Tuning a nanobody against a retrotransposon gag domain-containing protein

A surface that mixes oily side chains with charged and polar groups poses a chemical problem. A binder must cover the oily parts closely while compensating each polar group for the water it displaces. The site here, a patch of helices and loops on a retrotransposon gag domain-containing protein from Aphanomyces astaci, was such a surface. All structures were modeled, and every statement about binding is a prediction drawn from those models rather than a measurement.

Target sequence: MTNKEEVEFTHTRANGGKAKKIMRMFTGSGWEAWLVFGLNLFDYTRWMQYQFNDESAMEALHDDIQLLLHGHHLDKYLSSTTNHPNNRNLPYTQQIQLGMAFLTELHCPIGTREILLERLRRLRKRGNQRVAEYSVEFNRWLRKLSILQASEKEQLSTNDQLQIYKSAMPTNFQIEFRKKYGVRVFESIEDVEAAFTTIENDFSFIRGLENVKPNAAPFKPDKAKTKFKEDRKTTTSPYDKQAKRSAKTCGFCESKNYKADNHSQSRHSVC

Starting nanobody sequence: QVQLQESGGGLVQAGGSLRLSCAASGNKSDLRLMGWYRQAPGKEREFVAAITRNGRIIYADSVKGRFTISRDNAKNTVYLQMNSLKPEDTAVYYCASIATGYWGQGTQVTVSS

Predicted complex (target, then binder):
Amino acid sequence: MTNKEEVEFTHTRANGGKAKKIMRMFTGSGWEAWLVFGLNLFDYTRWMQYQFNDESAMEALHDDIQLLLHGHHLDKYLSSTTNHPNNRNLPYTQQIQLGMAFLTELHCPIGTREILLERLRRLRKRGNQRVAEYSVEFNRWLRKLSILQASEKEQLSTNDQLQIYKSAMPTNFQIEFRKKYGVRVFESIEDVEAAFTTIENDFSFIRGLENVKPNAAPFKPDKAKTKFKEDRKTTTSPYDKQAKRSAKTCGFCESKNYKADNHSQSRHSVC
Amino acid sequence: QVQLQESGGGLVQAGGSLRLSCAASGNKSDLRLMGWYRQAPGKEREFVAAITRNGRIIYADSVKGRFTISRDNAKNTVYLQMNSLKPEDTAVYYCASIATGYWGQGTQVTVSS
């Protein structure tokens, strides 16, 4: 506990086996660190299989939280829970709610939720990231927002969640999605994820067929893209190329308020 | 220093309504989590409701659906709308800045049958 930023928890599973999990204490400051702590605590609660309607589980969670907090943070948690003469008799779920609400107010000033929303709207699935992996990340962002949610009225509507999720997909996935489903109304992130996973698998299957080594080399789609590049390489305007790639353009021509388009061949000698 | 002043208590018949107010002053860091507590004669003080500056609300089970806590951050005032009052709600109601040790002097609510 002293200089350690980690606590080891042990959970005896139904088969009698013991599982261990190392959790980081909250020792930082600021809203980003607090929200990461909140996410990790939620994951821990799921790992321990604590049920929120189980009072003995909530007592255990209350104790575990006290082990994960340090210094001023622990003091403030306790002041609203165990050390509060009137709150200490509440159900442990309510005590945890009060303590965590106080700490969230301490670390997350008004306006923090709007910052998260802006970041969520900019979130994109990366090329090296599978759709399912993006969904895990997206759901973690939604959970950060719910930590800051003051009421159910502040919750992003399902429609808003779905639109943000769809907009994060690569353009070619979004095009295929519109082709397959049109204006079909989806009611959950899970259903939309399944649709995009099918699209992802279709692209991966085609790629896998291209990697099979038959007795003849397959024609690569990159050659079609190369043909587009050949059209761009055959543009007849060297000055357009000069304007964009002018890091190595002739400094002689640029130093004289003269447009290169009118250069004679003799002026275009070695620079 | 936090100062808390309750108002709006009184006598009301069962089924009636009252609205309590708590005017708060002091350092804004001491007004993050505000709440209402009550103490009936011969009983320990008990939690009723809490609200954060961002509007997150927590209710005791005995008052859910009947009481509504709210807050006006510009006026530093916390409210408790009490509907469908029962004789069991008879108590002195205290405003508190939770986790800081600051309390109001209380306001009496009496619900007659």
């Amino acid at each position: 506990m002293t200089n350690k930023e980690e606590v080891e928890f042990t959970h005896t599973r139904a088969n009698g086996g013991k599982a261990k999990k190392i959790m980081r204490m909250f020792t930082g400051s600021g809203w980003e660190a607090w929200l990461v702590f909140g996410l990790n605590l939620f994951d821990y609660t799921r790992w321990m299989q604590y049920q929120f309607n189980d009072e003995s589980a909530m007592e255990a969670l209350h104790d575990d939280i006290q082990l994960l907090l340090h210094g001023h943070h622990l003091d403030k948690y306790l002041s609203s829970t165990t050390n509060h003469p009137n709150n200490r008799n509440l159900p442990y779920t309510q005590q945890i709610q009060l303590g965590m609400a106080f700490l969230t107010e301490l670390h997350c000033p008004i306006g923090t939720r709007e910052i998260l929303l802006e970041r969520l709207r900019r979130l994109r699935k990366r090329g090296n990231q599978r759709v399912a992996e993006y969904s895990v990340e997206f759901n973690r962002w939604l959970r950060k927002l719910s930590i800051l949610q003051a009421s159910e009225k502040e919750q992003l509507s399902t429609n808003d969640q779905l639109q943000i999720y769809k907009s994060a997909m690569p353009t070619n996935f979004q095009i295929e999605f519109r082709k397959k489903y049109g204006v079909r109304v989806f009611e959950s992130i899970e259903d939309v994820e399944a649709a995009f996973t099918t699209i992802e698998n279709d692209f991966s299957f085609i790629r896998g067929l291209e990697n099979v080594k038959p007795n003849a080399a397959p024609f690569k789609p990159d050659k079609a893209k190369t043909k587009f590049k050949e059209d761009r390489k055959t543009t007849t305007s060297p000055y357009d190329k000069q304007a964009k790639r002018s890091a190595k353009t002739c400094g002689f021509c640029e130093s004289k308020n003269y447009k290169a388009d009118n250069h004679s061949q003799s002026r275009h000698s070695v620079c | 220093q936090v100062q808390l002043q309750e108002s709006g208590g009184g006598l009301v018949q069962a089924g009636g309504s009252l609205r309590l107010s708590c005017a708060a002053s002091g350092n804004k860091s001491d007004l993050r989590l505000m709440g209402w507590y009550r103490q009936a004669p011969g009983k320990e003080r008990e939690f009723v409701a809490a609200i954060t500056r961002n509007g997150r609300i927590i209710y005791a089970d005995s008052v859910k659906g009947r009481f509504t806590i709210s807050r006006d951050n510009a006026k530093n005032t916390v409210y408790l709308q009490m509907n469908s009052l029962k004789p069991e709600d008879t108590a002195v109601y205290y405003c508190a800045s939770i986790a800081t040790g600051y309390w109001g002097q209380g306001t009496q609510v009496t619900v007659s049958s």

Residues are numbered sequentially along each chain, not by an antibody scheme. In the starting model, the nanobody's CDR2 loop lay against the target's Glu105, CDR1 and CDR3 met at the target's Phe102, and framework residues covered the target loop from His84 to Leu90. Each variant was made from the best design so far and compared with it.

The first variant changed threonine 52 to tryptophan in CDR2, where the threonine rested against the target's Glu105 and hydrogen-bonded to it. Predicted binding was sharply reduced, and the swap was dropped. The model could not place the binder reliably, so no new contacts could be read. The large indole ring probably did not fit where a small hydroxyl-bearing side chain had been.

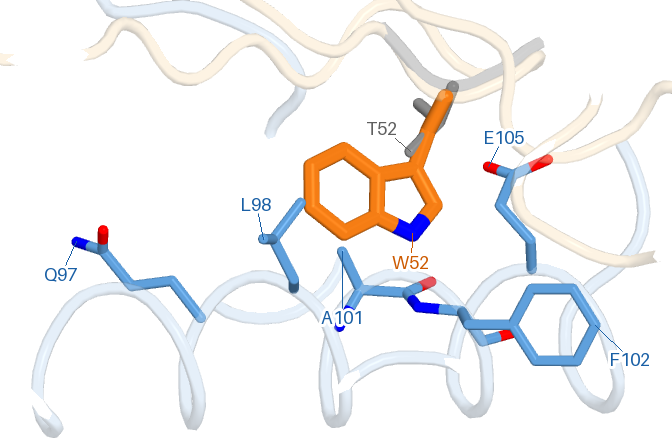
Threonine 52 to tryptophan, overlaid on the earlier pose near target Ala101, Phe102 and Glu105, with the old side chain gray, the new one orange and target residues blue. Each close-up shows one of several predicted models, with close polar atoms joined by dashes; a bond that most other predictions lack is treated as absent in the text.

The next variant took the same Glu105 partner, threonine 52, to arginine. This was predicted to impair binding severely, so threonine stayed. Again the binder's position was uncertain. Arginine can pair with glutamate, but a complementary charge is presumably of little use if the side chain is too long for the space.

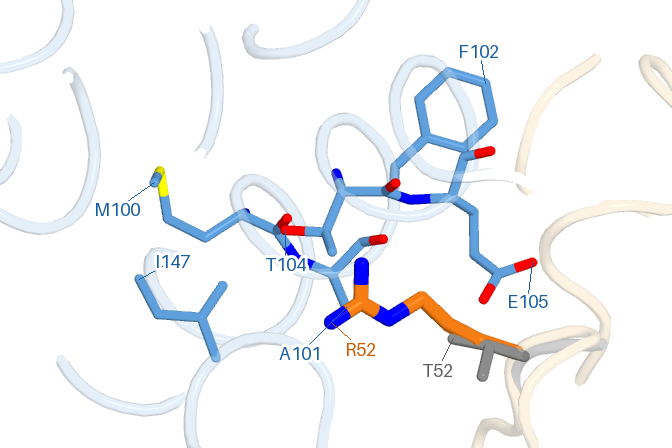
Threonine 52 to arginine, overlaid on the earlier pose near target Ala101, Thr104 and Glu105.

Two swaps then came together, leucine 33 to glycine in CDR1 and arginine 53 to leucine in CDR2. The leucine had leaned on the target's Phe102, while the arginine only grazed Glu105. Predicted affinity was far lower, and the pair was discarded. No dependable pose emerged. Glycine would remove nonpolar cover from the phenyl ring and loosen the loop, although this variant could not separate the two effects of the paired swaps.

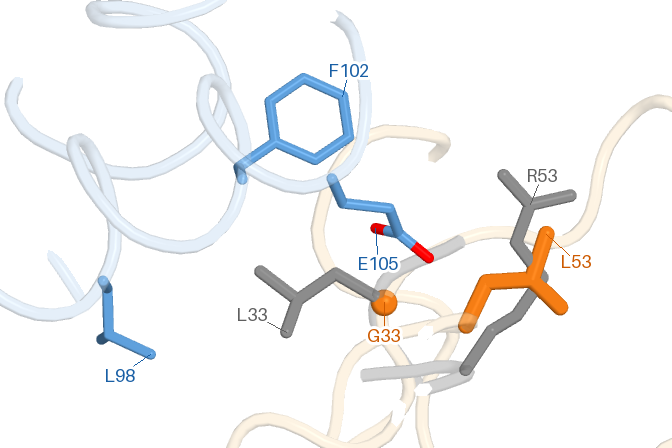
Leucine 33 to glycine and arginine 53 to leucine, with target Leu98, Phe102 and Glu105.

Further along CDR2, arginine 56 to glutamine replaced a residue that hydrogen-bonded to the backbone of the target's Ile147 and Gln149 and touched Ala150. Predicted binding was improved, and this became the best design so far. Glutamine kept only the bond to Ile147, and the binder's Thr52 lost its bond to Glu105, so the contacts do not explain the gain. Possibly a neutral amide was cheaper to strip of water than a charged group with no acidic partner.

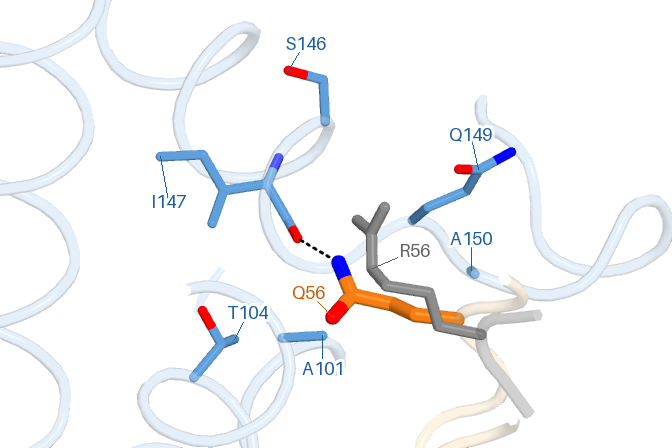
Arginine 56 to glutamine, with target Ile147, Gln149 and Ala150.

In CDR3, isoleucine 98 to threonine altered a side chain in only light contact with the target's Ser80, His84, Asn87, Leu98 and Phe102. The swap was predicted to diminish binding and was not kept. Thr98 made a backbone hydrogen bond to His84. Elsewhere, the binder's Arg32 reached the target's Phe102, while its Ala99 lost touch with the target's Ser79. Isoleucine may have been useful nonpolar filler despite its loose contacts.

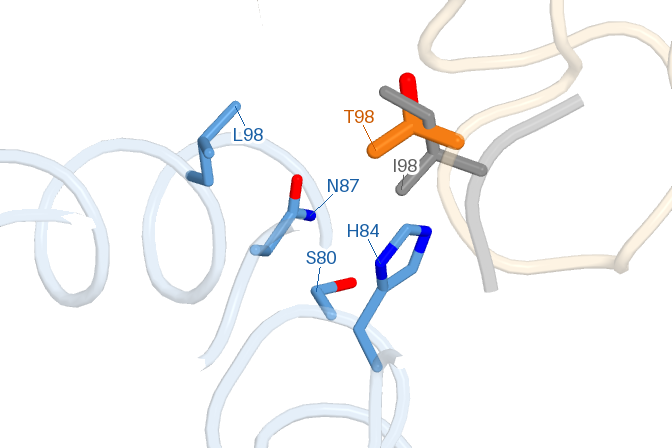
Isoleucine 98 to threonine, with target Ser80, His84, Asn87 and Leu98.

Also in CDR3, glycine 101 to glutamine put a side chain where there had been no consistent target contact. Predicted affinity was higher, and the swap was carried forward. Gln101 lay against the target's His84 and Pro85 and hydrogen-bonded to the backbone of Asn83. Among other shifts, the binder's Ile98 gained a backbone bond to His84, and its Asp61 lost a bond to the target's Gln94. Covering an unused stretch of target loop was the likely benefit.

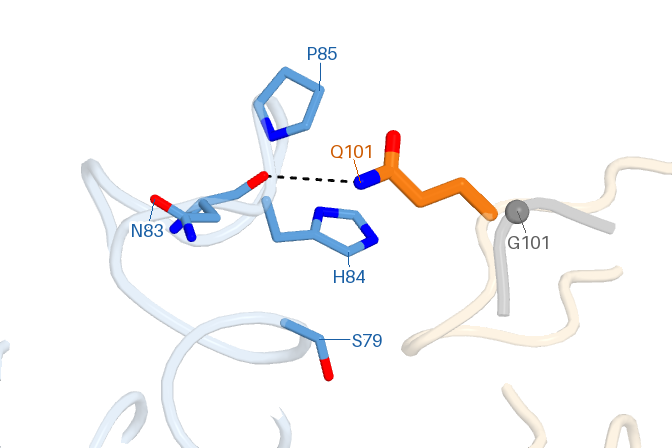
Glycine 101 to glutamine, with target Asn83, His84 and Pro85.

Glutamine 101 to leucine then exchanged that amide, with its contacts to the target's Asn83, His84 and Pro85, for a hydrocarbon. Predicted binding was essentially unchanged, and glutamine remained. Leucine still covered His84 and Pro85 but made no bond to Asn83, while the binder's Asp61 regained its bond to Gln94. Covering the two rings thus seemed to matter more than the particular hydrogen bond.

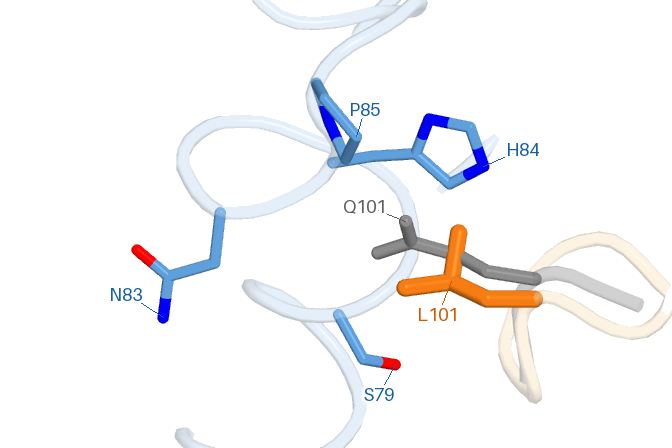
Glutamine 101 to leucine, with target Asn83, His84 and Pro85.

Another variant combined arginine 53 to leucine with asparagine 54 to serine. By this stage, both CDR2 residues touched the target's Ile110 and hydrogen-bonded to Glu105. The arginine also formed a salt bridge with Glu105, and the asparagine bonded to the backbone of the target's Cys108. The pair was predicted to boost binding and became the best design so far. Leu53 rested on Glu105 and Ile110, Ser54 held Glu105 through both backbone and side chain, and Thr52 recovered its bond to it. Small hydroxyl donors with a nonpolar neighbor may have suited the glutamate better than the salt bridge did, though neither swap can be credited alone. The acceptance of Leu53 here also cast suspicion on Gly33 in the earlier pair.

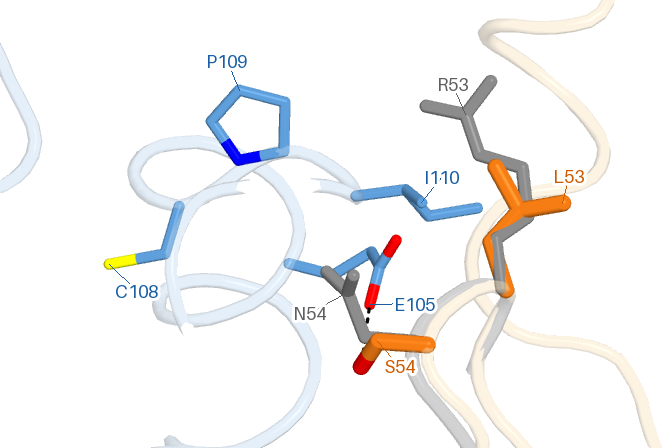
Arginine 53 to leucine and asparagine 54 to serine, with target Glu105, Cys108 and Ile110.

Leucine 33 to isoleucine was next paired with glycine 55 to valine in CDR2. The leucine contacted the target's Phe102, and the glycine just brushed Ala150. Predicted binding was greatly reduced, and neither swap was kept. The new residues made much the same contacts, leaving the loss unexplained. Both branch close to the backbone, so either might have strained its loop, especially valine if the turn needed glycine's flexibility.

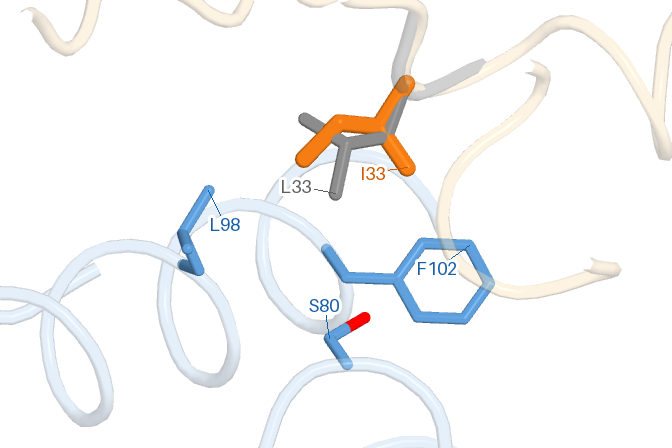
Leucine 33 to isoleucine, with target Ser80, Leu98 and Phe102.

Serine 54 to isoleucine changed a residue that hydrogen-bonded to the target's Glu105. Predicted binding stayed about level, so serine was retained. Ile54 gave up those bonds but settled against the target's Ile110 and Leu148. The binder's Leu53 gained a backbone bond to Glu105, while Thr52 lay less closely against it. New nonpolar contact apparently offset the lost polar ones.

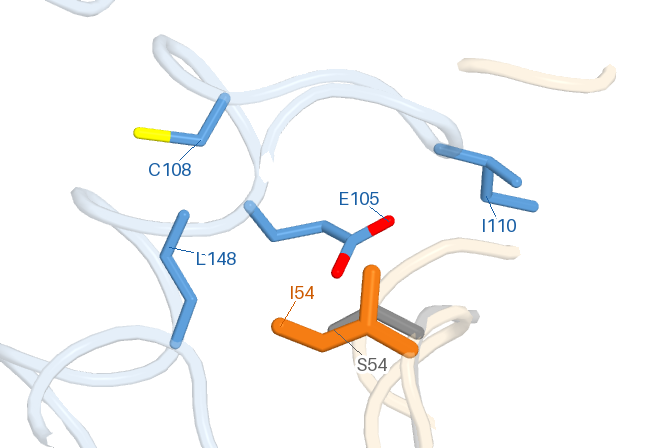
Serine 54 to isoleucine, with target Glu105, Ile110 and Leu148.

Threonine 52 to histidine revisited a residue that now touched the target's Ala101 as well as bonding to Glu105. Predicted affinity was much lower, and the swap was dropped. The model offered no trustworthy placement. Tryptophan, arginine and histidine differ in chemistry but are all larger than threonine, which pointed to crowding as the shared problem.

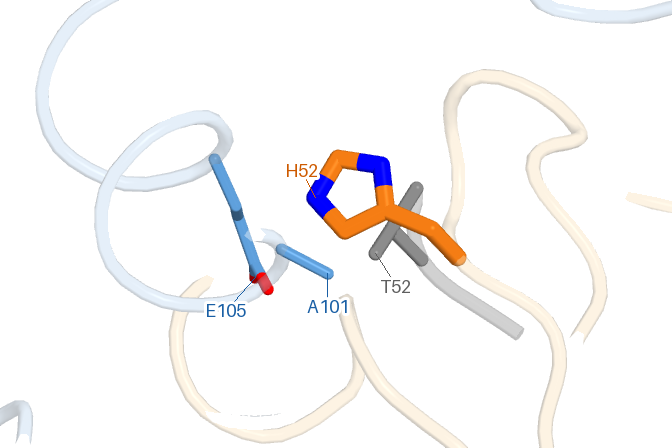
Threonine 52 to histidine, overlaid on the earlier pose near target Ala101 and Glu105.

Isoleucine 58 to valine shortened a CDR2 side chain lying on the target's Gln97 and Leu98. Predicted binding was about the same, and isoleucine stayed. Valine reached both residues, suggesting that the extra carbon contributed little.

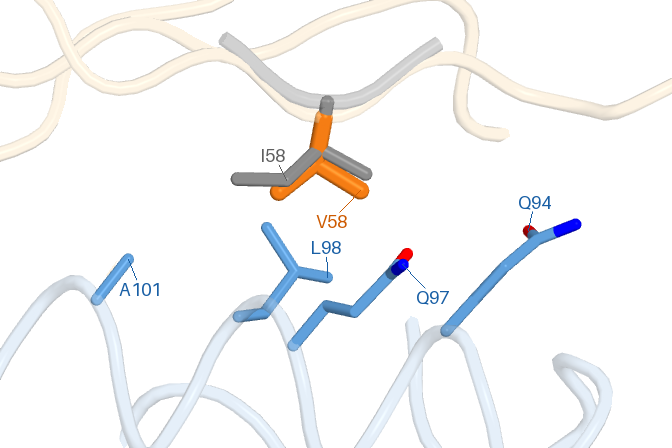
Isoleucine 58 to valine, with target Gln94, Gln97, Leu98 and Ala101.

Isoleucine 58 to glutamine brought a polar group to that same contact with the target's Gln97 and Leu98. It was predicted to impair binding heavily and was set aside. The binder adopted a different pose, with Gln58 against the target's Val7. Since valine had been tolerated, the original site probably needed a compact nonpolar side chain here.

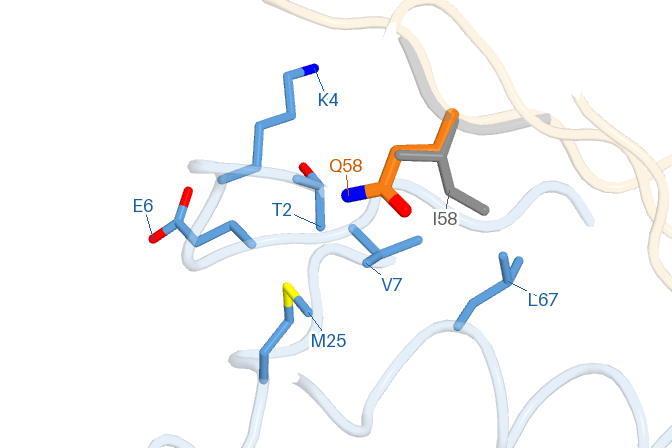
Isoleucine 58 to glutamine, with the old binder overlaid on the new pose near target Lys4, Glu6 and Val7.

Isoleucine 57 to phenylalanine enlarged a CDR2 residue that only skimmed the target's Ala150. Predicted affinity was lower, and the swap was not adopted. The ring found no lasting target contact. Any cost may have arisen within the binder's own loop, since the interface offered little explanation.

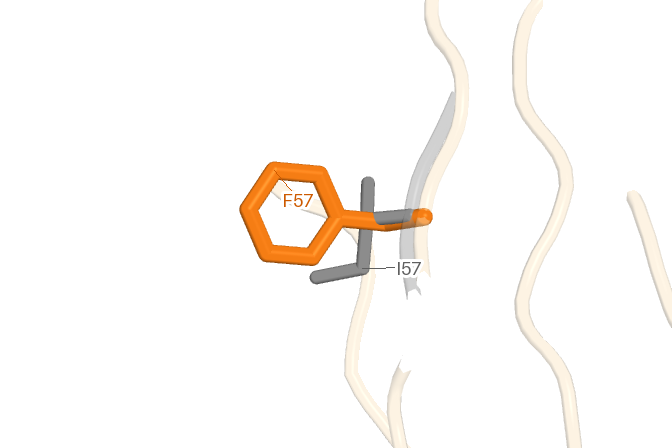
Isoleucine 57 to phenylalanine, with no target residue close enough to be drawn.

The best design overall carried arginine 53 to leucine, asparagine 54 to serine, arginine 56 to glutamine and glycine 101 to glutamine. Its predicted binding was greatly improved over the start, and its interface was modeled with confidence.

Final nanobody sequence: QVQLQESGGGLVQAGGSLRLSCAASGNKSDLRLMGWYRQAPGKEREFVAAITLSGQIIYADSVKGRFTISRDNAKNTVYLQMNSLKPEDTAVYYCASIATQYWGQGTQVTVSS

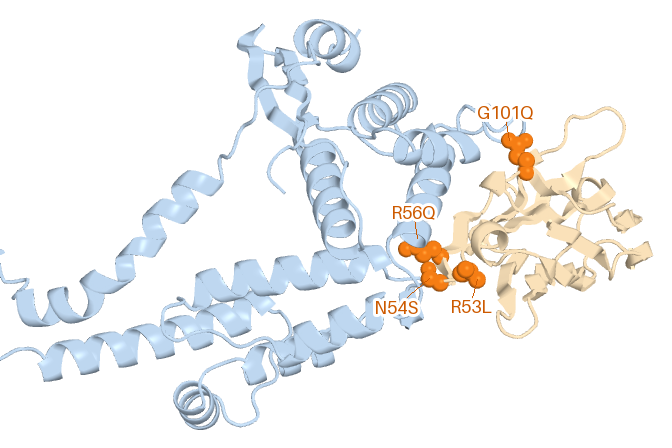
The whole final complex, with the target pale blue, the binder pale orange and the side chains that differ from the start as orange spheres.

Against this target, the predictions favored surrounding Glu105 with small hydrogen-bond donors, the binder's Thr52 and Ser54, alongside a nonpolar Leu53 on the target's Ile110. Isoleucine served about equally at binder position 54. They also favored neutral glutamine at 56 against the target's Ile147 backbone, isoleucine or valine at 58 over the target's Leu98, and glutamine or leucine at 101 across the target's His84 and Pro85. The binder's Arg32, Leu33 and Ala99 covered the target's Phe102, while framework residues Tyr37, Arg45, Phe47 and Trp103 held the loop from His84 to Leu90, though of these only Leu33 was varied. The predictions argued against bulk at binder position 52, glutamine at 58, threonine at 98 and phenylalanine at 57. They also suggested leaving Leu33 and Gly55 alone, with the caution that those were only changed in paired swaps.